# Nanobody substitutions against a Xanthobacter DUF4412 protein

The surface covered by the starting binder was a largely hydrophobic stretch of strands and loops, with a few lysines and an arginine among them. It belongs to a DUF4412 domain-containing protein from Xanthobacter, and the binder was a 125-residue nanobody. Every structure and binding effect described here was predicted by computation, and none was measured.

Target sequence: MPALAVAAGVLGLGLSPANADPVPLPTTDFSLKADLKRGGTIDIAHSQGRMRVEIQKPNIPGSMVGIIDLKARSMVVRTPNLPTMAVEIELPPEYVLGALTGTGLRVGEDKVAGEACDLWKIDPQMKSALGPTTACITPDGIALRTAVEIKGTKQTVFEATTLTRGPQDQAQFQLPPGIQVVKVPKGKIGSALGIPGLGGGPADMAQPPAPGPATKP

Starting binder: QVQLVESGGGSVQAGGSLRLSCAASGNTFILFTMGWFRQGPGKEREGVASINTILDITYYTDSVKGRFTISQDNAKNTIYLQMNSLKPEDTAMYFCAGGTIWLGTSLRPSDYNYWGRGTQVTVSS

The predicted pose of the binder on its target:
């Protein structure tokens, strides 16, 4: 009865938060690939609630790597210019690659990369910008396509081109030896990546935003 | 580490167009989100348009949607703001900003850590 009542109640209003269902999370080992719209690649691997996301953009040497723990809701980020460091942050609420967390409604079916998946409309948990997220999620929780909707316009975030289920090398979900991990307090993500203002020294201090024009008498 | 330099501001009559540019230099690979902000006389700085540089997701404040377009050229580490159908209320100092929101984007100034010096846009009636 809950699933039937949820579908009927949610179409109306925000009266029925209990009518939304938890979005299924991945329950199997897999790897997938996707292409970025303007070139570049996304490679994703998952095992037992841990994910590795590798993003390579055109004309930029190296890859950005995120290692995610979906249960702990944490992410460790490595960038090419800081090869001996990683930054541990809270998993951003806008995270939408390969898996989604949250609640939503199943609103249909589709096929992506030769795989059947359920269409979900996800309630936003993001406080920074993005409106509702839609996703095509397999029964075993693999998000194969995600899109965000802004003012009625859907923008695809990624769409898988290949999916392979099967065992994953566990070493890929761990940092190499010798990597220093720095934790970031909740709500200070930008400061933790060492993003100072102009003329900054080492990337250990954030700088305040530039003010508006100076006042004149 | 990261320097942002705006250009392309100026004066234009209502209904006209301008294109702003923001060139980023330094360790630009950490700029996962970039955006345009503006501050009019006696007003607080507000978000205008933002882009996730990895995923090309864009977001606009309501008052500019359909008139302004944010875009990027990754090879030049540059973002743009094409401003069409300009109105007197668009008059402001426009700032480029860069931040590290990895897989999203934002119009909140507090989510951005790098700022340009600004370029003035003046729209006369």
């Amino acid at each position: 009865m809950p699933a039937l009542a949820v579908a009927a109640g949610v179409l109306g209003l925000g009266l029925s938060p209990a009518n939304a269902d938890p979005v299924p999370l991945p329950t199997t080992d897999f790897s997938l690939k996707a292409d970025l719209k303007r070139g570049g690649t996304i490679d994703i691997a998952h095992s037992q609630g841990r994910m590795r996301v590798e993003i390579q953009k055109p004309n930029i040497p190296g890859s950005m790597v995120g290692i995610i723990d979906l249960k702990a809701r944490s992410m460790v980020v490595r960038t090419p210019n800081l090869p001996t460091m990683a930054v541990e942050i809270e998993l951003p609420p806008e995270y939408v690659l390969g898996a989604l967390t949250g609640t939503g409604l199943r609103v249909g079916e589709d096929k992506v990369a030769g795989e059947a998946c359920d269409l979900w409309k996800i309630d936003p948990q993001m406080k920074s910008a993005l409106g509702p997220t839609t996703a095509c999620i397999t029964p075993d929780g693999i998000a194969l396509r995600t899109a965000v909707e802004i003012k009625g316009t859907k923008q695809t975030v990624f769409e898988a081109t290949t999916l392979t289920r099967g065992p994953q090398d566990q070493a890929q979900f761990q940092l190499p030896p010798g990597i220093q991990v720095v934790k970031v307090p909740k709500g200070k993500i930008g400061s933790a990546l060492g993003i100072p203002g102009l003329g900054g020294g080492p990337a250990d201090m954030a700088q305040p935003p530039a003010p508006g024009p100076a006042t004149k008498p | 580490q990261v320097q942002l330099v705006e250009s392309g501001g100026g004066s234009v009559q209502a209904g006209g167009s301008l294109r702003l540019s923001c060139a980023a230099s330094g360790n630009t690979f950490i700029l996962f989100t970039m955006g345009w902000f503006r501050q009019g006389p006696g007003k607080e700085r507000e978000g205008v348009a933002s882009i996730n540089t990895i995923l090309d997701i864009t977001y606009y404040t309501d008052s500019v949607k359909g008139r302004f377009t944010i875009s990027q050229d990754n090879a030049k580490n540059t973002i743009y703001l094409q401003m069409n159908s300009l109105k007197p209320e668009d008059t402001a100092m426009y700032f480029c900003a860069g931040g590290t929101i990895w897989l999203g984007t934002s119009l909140r100034p507090s989510d951005y850590n790098y700022w340009g010096r600004g370029t003035q846009v003046t729209v006369s009636s």

Residues are numbered sequentially along each chain, without an antibody numbering scheme. All substitutions were in the binder's three variable loops, CDR1 to CDR3. Each trial was built on and compared with the reference, meaning the best design up to that point, initially the starting binder. The binder's pose moved at least somewhat wherever it could be modelled, so contacts could also change far from a substitution.

## Trial 1: Thr105→Ile

Thr105 in CDR3 only grazed the target's Ala129 and Leu130. With Thr105→Ile in place, the binder matched the reference in predicted binding, and the substitution was not kept. Isoleucine also brushed target Ile150, but all these contacts stayed marginal, probably leaving the extra hydrophobic surface with little to bury against.

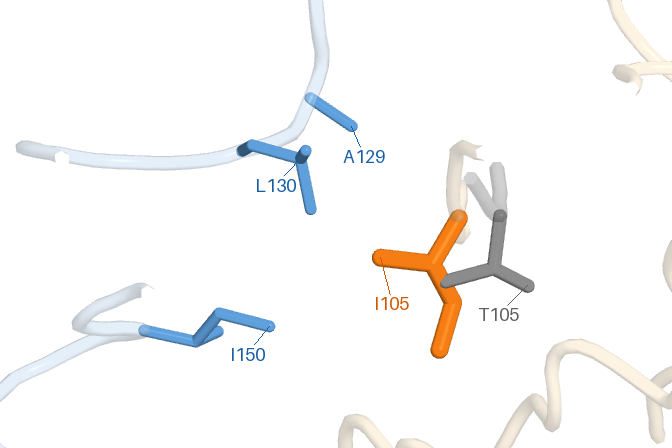
Thr105→Ile, with the old side chain in gray, the new one in orange and target Ala129, Leu130 and Ile150 in blue. The close-ups each come from a single predicted structure, whose polar contacts are dashed; the text goes by what most predictions agree on, which may be fewer bonds.

## Trial 2: Ile54→Val

Ile54 in CDR2 rested against target Ile55 and Met64. Following Ile54→Val, the complex showed essentially unchanged predicted binding, so isoleucine stayed. The shorter valine held on to Ile55 but no longer reached Met64, which suggested that the second contact was dispensable.

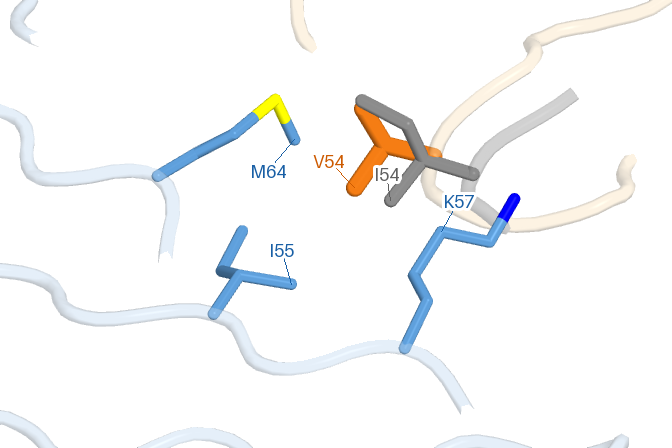
Ile54→Val beside target Ile55, Lys57 and Met64.

## Trial 3: Phe32→Glu

Phe32 in CDR1 lay against target Met64. Given Phe32→Glu, the binder was expected to bind about as well as before, and the reference stood. Glutamate, a poor partner for methionine, found no stable contact, and binder Thr53 lost its backbone hydrogen bond to target Lys57. New contacts may have compensated: binder Asn27 met target Asn81, and binder Phe29 met target Ile60 and Ser63.

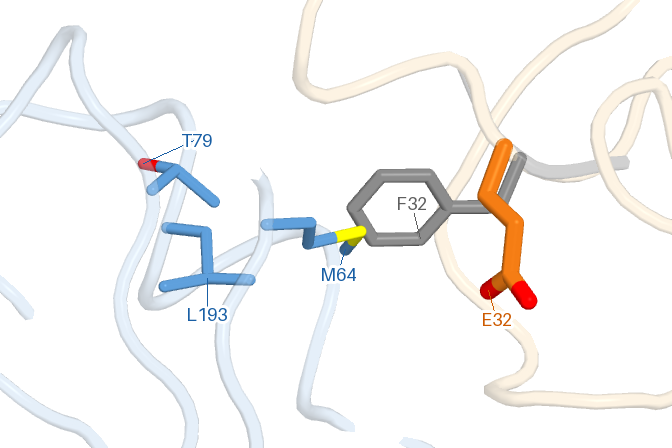
Phe32→Glu with target Met64, Thr79 and Leu193.

## Trial 4: Ser106→Arg

Ser106 in CDR3 sat just within reach of target Ser128 and Ala129. The binder bearing Ser106→Arg was predicted to engage the target about as tightly as the reference, and was set aside. Arginine leaned on Ala129 and hydrogen-bonded to its backbone. Binder Trp102, however, drew away from target Gly66 and Val77, possibly cancelling the gain.

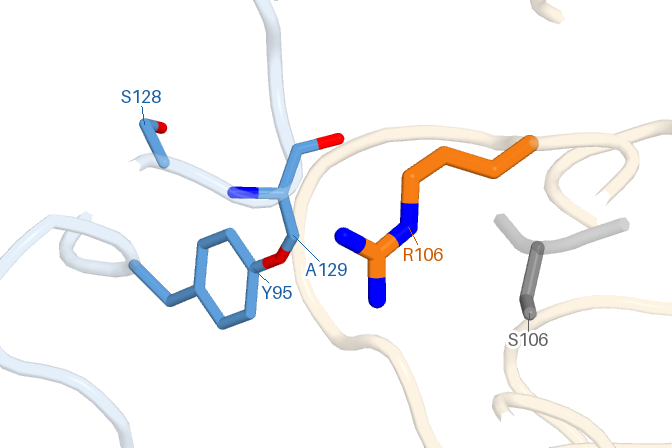
Ser106→Arg near target Tyr95, Ser128 and Ala129.

## Trial 5: Leu103→Ile

Leu103 in CDR3 contacted Tyr95 and Leu97 in a hydrophobic target loop. For predicted binding, Leu103→Ile was beneficial, and this design became the reference. Isoleucine kept both partners and added target Val96 and the strand residue Val157. Since the two side chains are isomers, the gain probably came from shape, with branching nearer the backbone fitting this patch more closely.

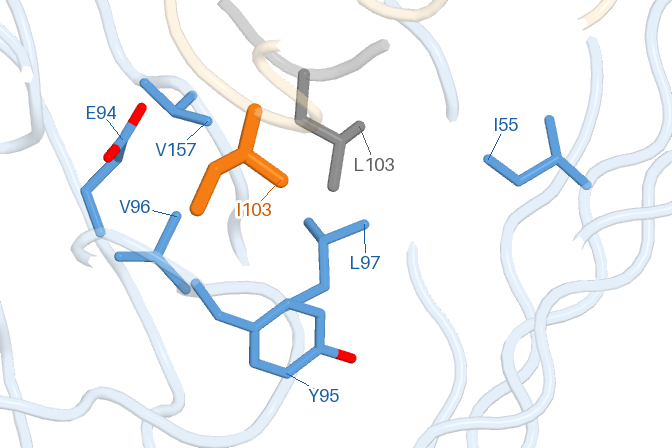
Leu103→Ile among target Tyr95, Val96, Leu97 and Val157.

## Trial 6: Ile103→Val

The new Ile103 touched target Tyr95, Val96, Leu97 and Val157. Ile103→Val seemed not to matter for predicted binding, and isoleucine was retained. Valine gave up Val96 and Val157 but picked up target Pro132. Valine also branches at its β-carbon, so this shape may have counted for more than any particular added contact.

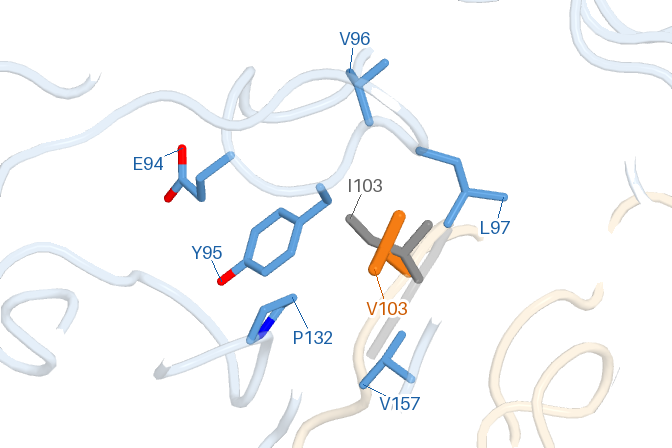
Ile103→Val with target Tyr95, Val96, Leu97, Pro132 and Val157.

## Trial 7: Tyr59→Phe

Tyr59 in CDR2 lay across target Leu130 and Ile150. With Tyr59→Phe in place, the binder was level with the reference in predicted binding, and tyrosine stayed. Phenylalanine kept Ile150 and lost Leu130, implying that neither the hydroxyl nor the Leu130 contact contributed much.

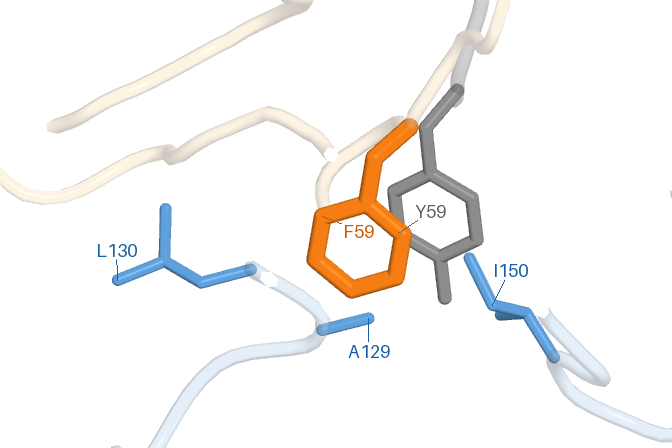
Tyr59→Phe near target Ala129, Leu130 and Ile150.

## Trial 8: Tyr112→Trp

Tyr112 in CDR3 had no consistent contact with the target. Following Tyr112→Trp, the complex showed about the same computed binding, and the substitution was dropped. Tryptophan just skimmed target Gly187, while binder Thr105 gained a main-chain hydrogen bond with target Leu130. The larger ring apparently found little extra surface to use.

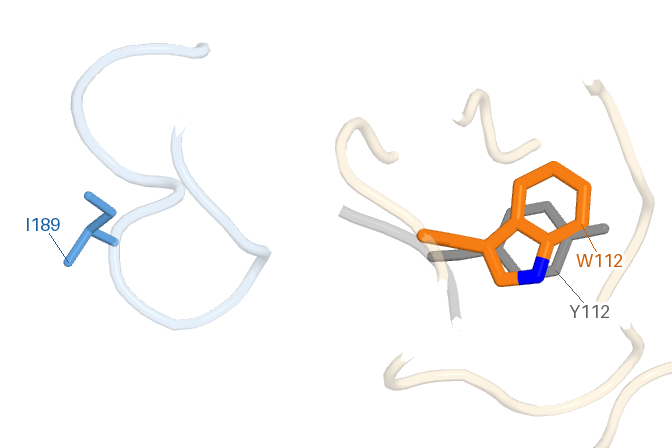
Tyr112→Trp near target Ile189.

## Trial 9: Asp56→Tyr

Asp56 in CDR2 lay against target Arg38, formed a salt bridge with it and made a backbone hydrogen bond to target Lys37. Given Asp56→Tyr, the binder was expected to bind no differently, so aspartate remained. Tyrosine lost both polar interactions but still rested on Arg38. Aromatic rings pair well with arginine, which may have offset the loss, as may new CDR3 contacts with target Lys127, Val184 and Pro185.

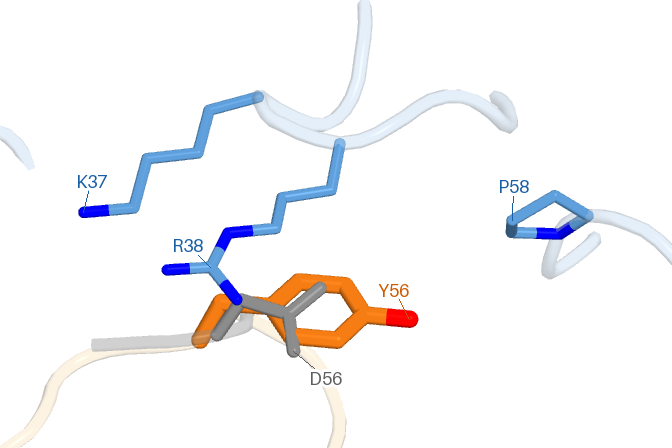
Asp56→Tyr beside target Lys37, Arg38 and Pro58.

## Trial 10: Tyr59→Met and Trp102→Ile

Tyr59 touched target Leu130 and Ile150, while Trp102 in CDR3 spread over target Val53, Met64, Met75, Tyr95 and Leu97. The binder bearing Tyr59→Met and Trp102→Ile engaged the target about as tightly as the reference in the prediction, and neither was kept. It took a different pose, with Met59 against target Ile150 and Lys151, and Ile102 against target Val77 alone. The contacts did not explain why losing so much tryptophan packing was tolerated.

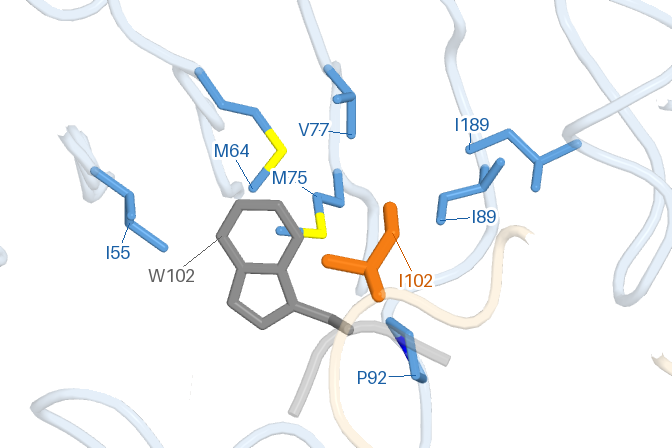
Trp102→Ile among target residues including Ile55, Met64, Met75 and Val77.

## Trial 11: Phe29→Tyr

Phe29 in CDR1 nestled against target Thr79, Leu82 and Val87. Phe29→Tyr was beneficial for predicted binding and joined Ile103 in the reference. Tyrosine kept Thr79, exchanged the other partners for target Ile60, Pro80 and Asn81, and hydrogen-bonded to the backbone of target Pro61. Loops often leave backbone groups free to bond, so the added hydroxyl probably helped anchor the ring between these two target loops.

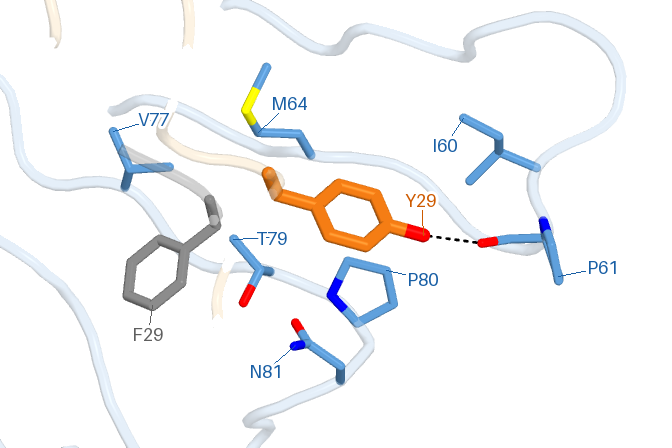
Phe29→Tyr with target Ile60, Pro61, Thr79, Pro80 and Asn81.

## Trial 12: Thr105→Gly and Tyr112→Met

In CDR3, Thr105 lightly touched target Leu130, and Tyr112 now grazed target Gly187. Together, Thr105→Gly and Tyr112→Met seemed to hurt predicted binding, and both were discarded. Gly105 still brushed Leu130, while Met112 had no lasting partner. Over in CDR1, Asn27 and Tyr29 lost their hydrogen bonds to target Thr79 and Pro61. A looser CDR3 may have unsettled the pose, but this trial could not separate the two substitutions.

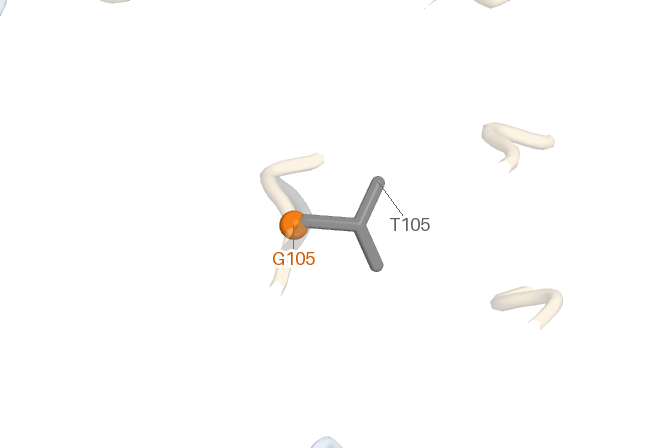
Thr105→Gly, with the old binder laid onto the new pose and no target residue close enough to draw.

## Trial 13: Tyr29→Phe and Ile57→Leu

Tyr29 bridged the target loops around Pro61 and Thr79, and Ile57 in CDR2 lay on target Val148, Gln155 and Val157. With Tyr29→Phe and Ile57→Leu in place, the binder underperformed the reference in predicted binding and was not adopted. Phe29 touched only target Thr79 and Leu82, without the Pro61 hydrogen bond, and Leu57 kept only Gln155. Undoing the gain of trial 11 could account for the drop, so leucine's share remained uncertain.

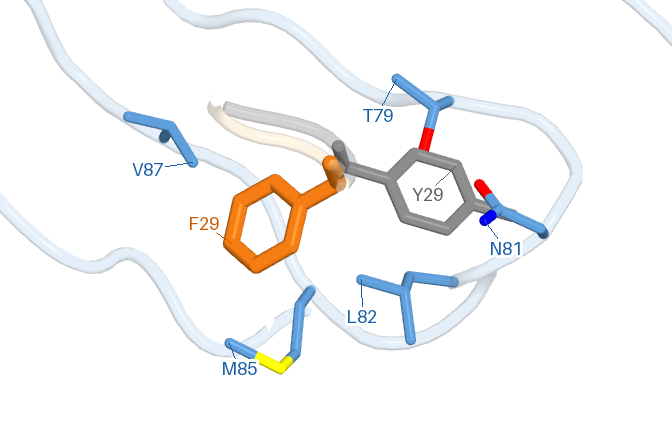
Tyr29→Phe near target Thr79, Asn81, Leu82 and Val87, with the old binder laid onto the new pose.

## Trial 14: Ser110→Tyr

Ser110 in CDR3 made only glancing contact with target Ile189. Following Ser110→Tyr, the complex showed no real change in modelled binding, and serine stayed. Tyrosine skimmed target Lys186 instead, and a few hydrophobic contacts elsewhere in CDR3 lapsed. The position was probably too peripheral for a ring to help.

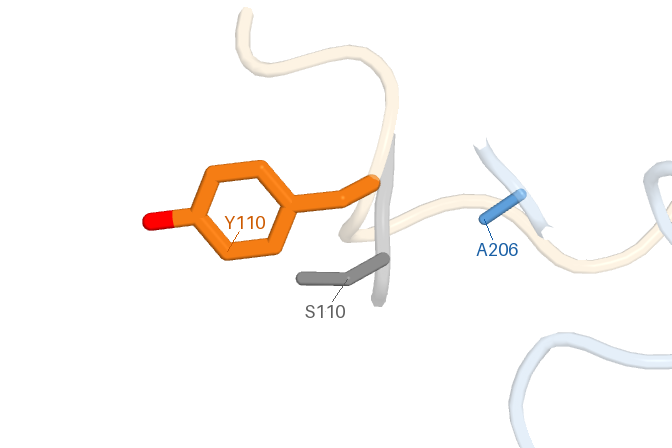
Ser110→Tyr near target Ala206.

## Trial 15: Tyr112→Gly

Tyr112 still had only its faint contact with target Gly187. Given Tyr112→Gly, the binder was expected to bind worse, so tyrosine was retained. Glycine had no steady partner, and binder Tyr29, Ile101 and Asn113 lost contact with target Asn81, Tyr95 and Val184, respectively. Since tryptophan had been tolerated and the methionine-containing variant had not, an aromatic ring here may have supported the shape of CDR3.

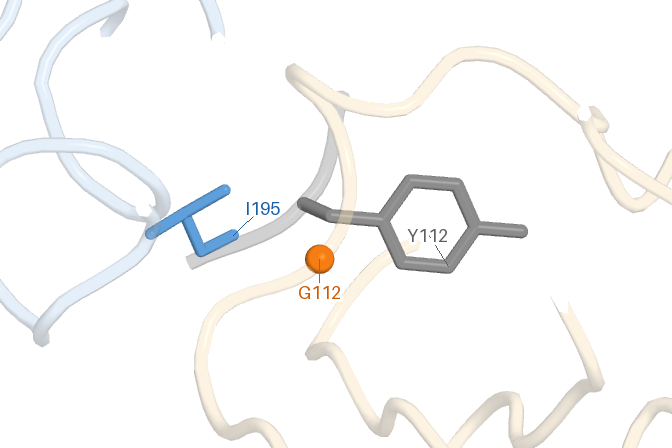
Tyr112→Gly near target Ile195.

## Trial 16: Asp56→Met

Asp56 sat against target Arg38 and formed a salt bridge with it. The binder bearing Asp56→Met was predicted to engage the target far less tightly than the reference, and was rejected. It could not be placed reliably, so no new contacts could be read. Loss of charge alone was an incomplete explanation, because tyrosine had been tolerated on an earlier reference. Methionine may have failed because it offers arginine neither a carboxylate nor a ring.

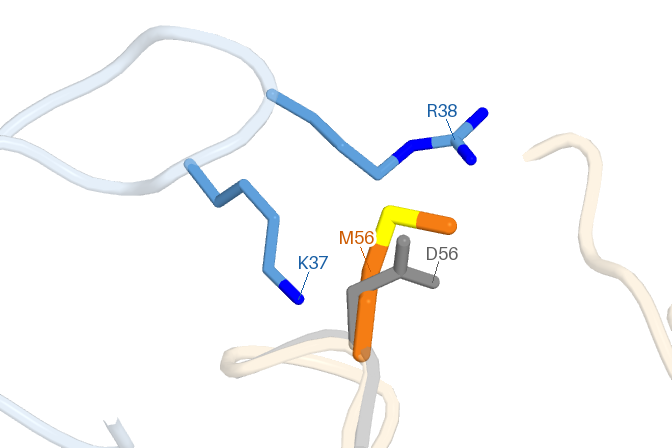
Asp56→Met beside target Lys37 and Arg38, with the variant laid onto the earlier design's pose.

## Trial 17: Leu55→Phe and Trp102→Leu

Leu55 in CDR2 touched only target Val157, whereas Trp102 covered target Val53, Ile55, Met64, Met75 and Tyr95 through Leu97. For predicted binding, Leu55→Phe with Trp102→Leu was beneficial, and both entered the reference. Phe55 kept Val157 and reached target Leu36, Ile42 and Leu97, while Leu102 retained Met75, Tyr95 and Leu97. Moving bulk from CDR3 to CDR2 may have filled the hydrophobic surface better, though neither substitution was tested alone.

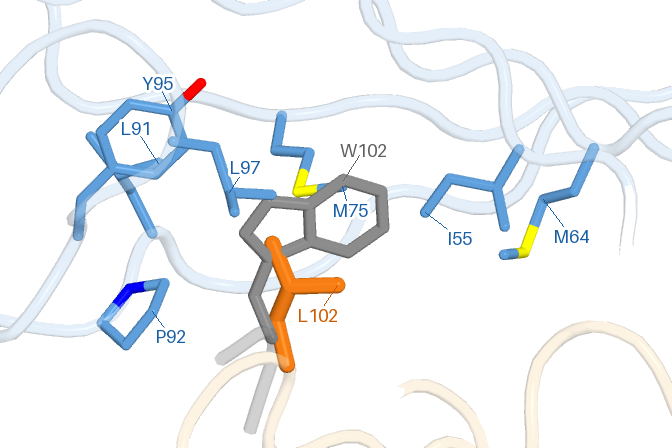
Trp102→Leu among target residues including Met75, Tyr95 and Leu97.

## The best design

The best design carried Phe29→Tyr, Leu55→Phe, Trp102→Leu and Leu103→Ile. Its predicted binding was far better than that of the starting binder, and its interface was modelled with moderate confidence.

Final binder: QVQLVESGGGSVQAGGSLRLSCAASGNTYILFTMGWFRQGPGKEREGVASINTIFDITYYTDSVKGRFTISQDNAKNTIYLQMNSLKPEDTAMYFCAGGTILIGTSLRPSDYNYWGRGTQVTVSS

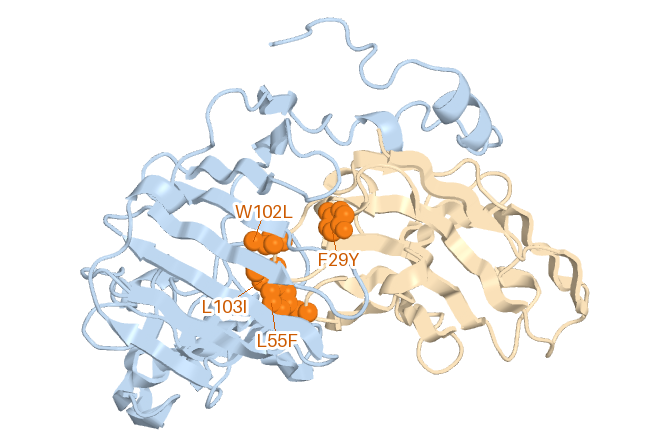
The final complex, with the target in pale blue, the binder in pale orange and the side chains that differ from the start as orange spheres.

## What this target wants from a binder

The predictions favored a well-fitted hydrophobic center over target Leu36, Ile42, Met75, Tyr95 through Leu97 and Val157. On the binder, that meant a β-branched residue at 103, isoleucine or valine, and the pairing of Phe55 with Leu102. Binder Ile54, Ile57 and Tyr59 extended the packing, with valine tolerated at 54 and phenylalanine at 59.

Around that center, the predictions favored tyrosine at binder position 29, which could both pack and hydrogen-bond to the backbone of target Pro61. Facing target Arg38, position 56 accepted aspartate or tyrosine. Position 112 did best with an aromatic ring, despite having little direct contact with the target.

Larger side chains at the peripheral binder positions 105, 106 and 110 brought no predicted gain. The changes to avoid were methionine at 56 above all, glycine at 112, and the pairs Gly105 with Met112 and Phe29 with Leu57.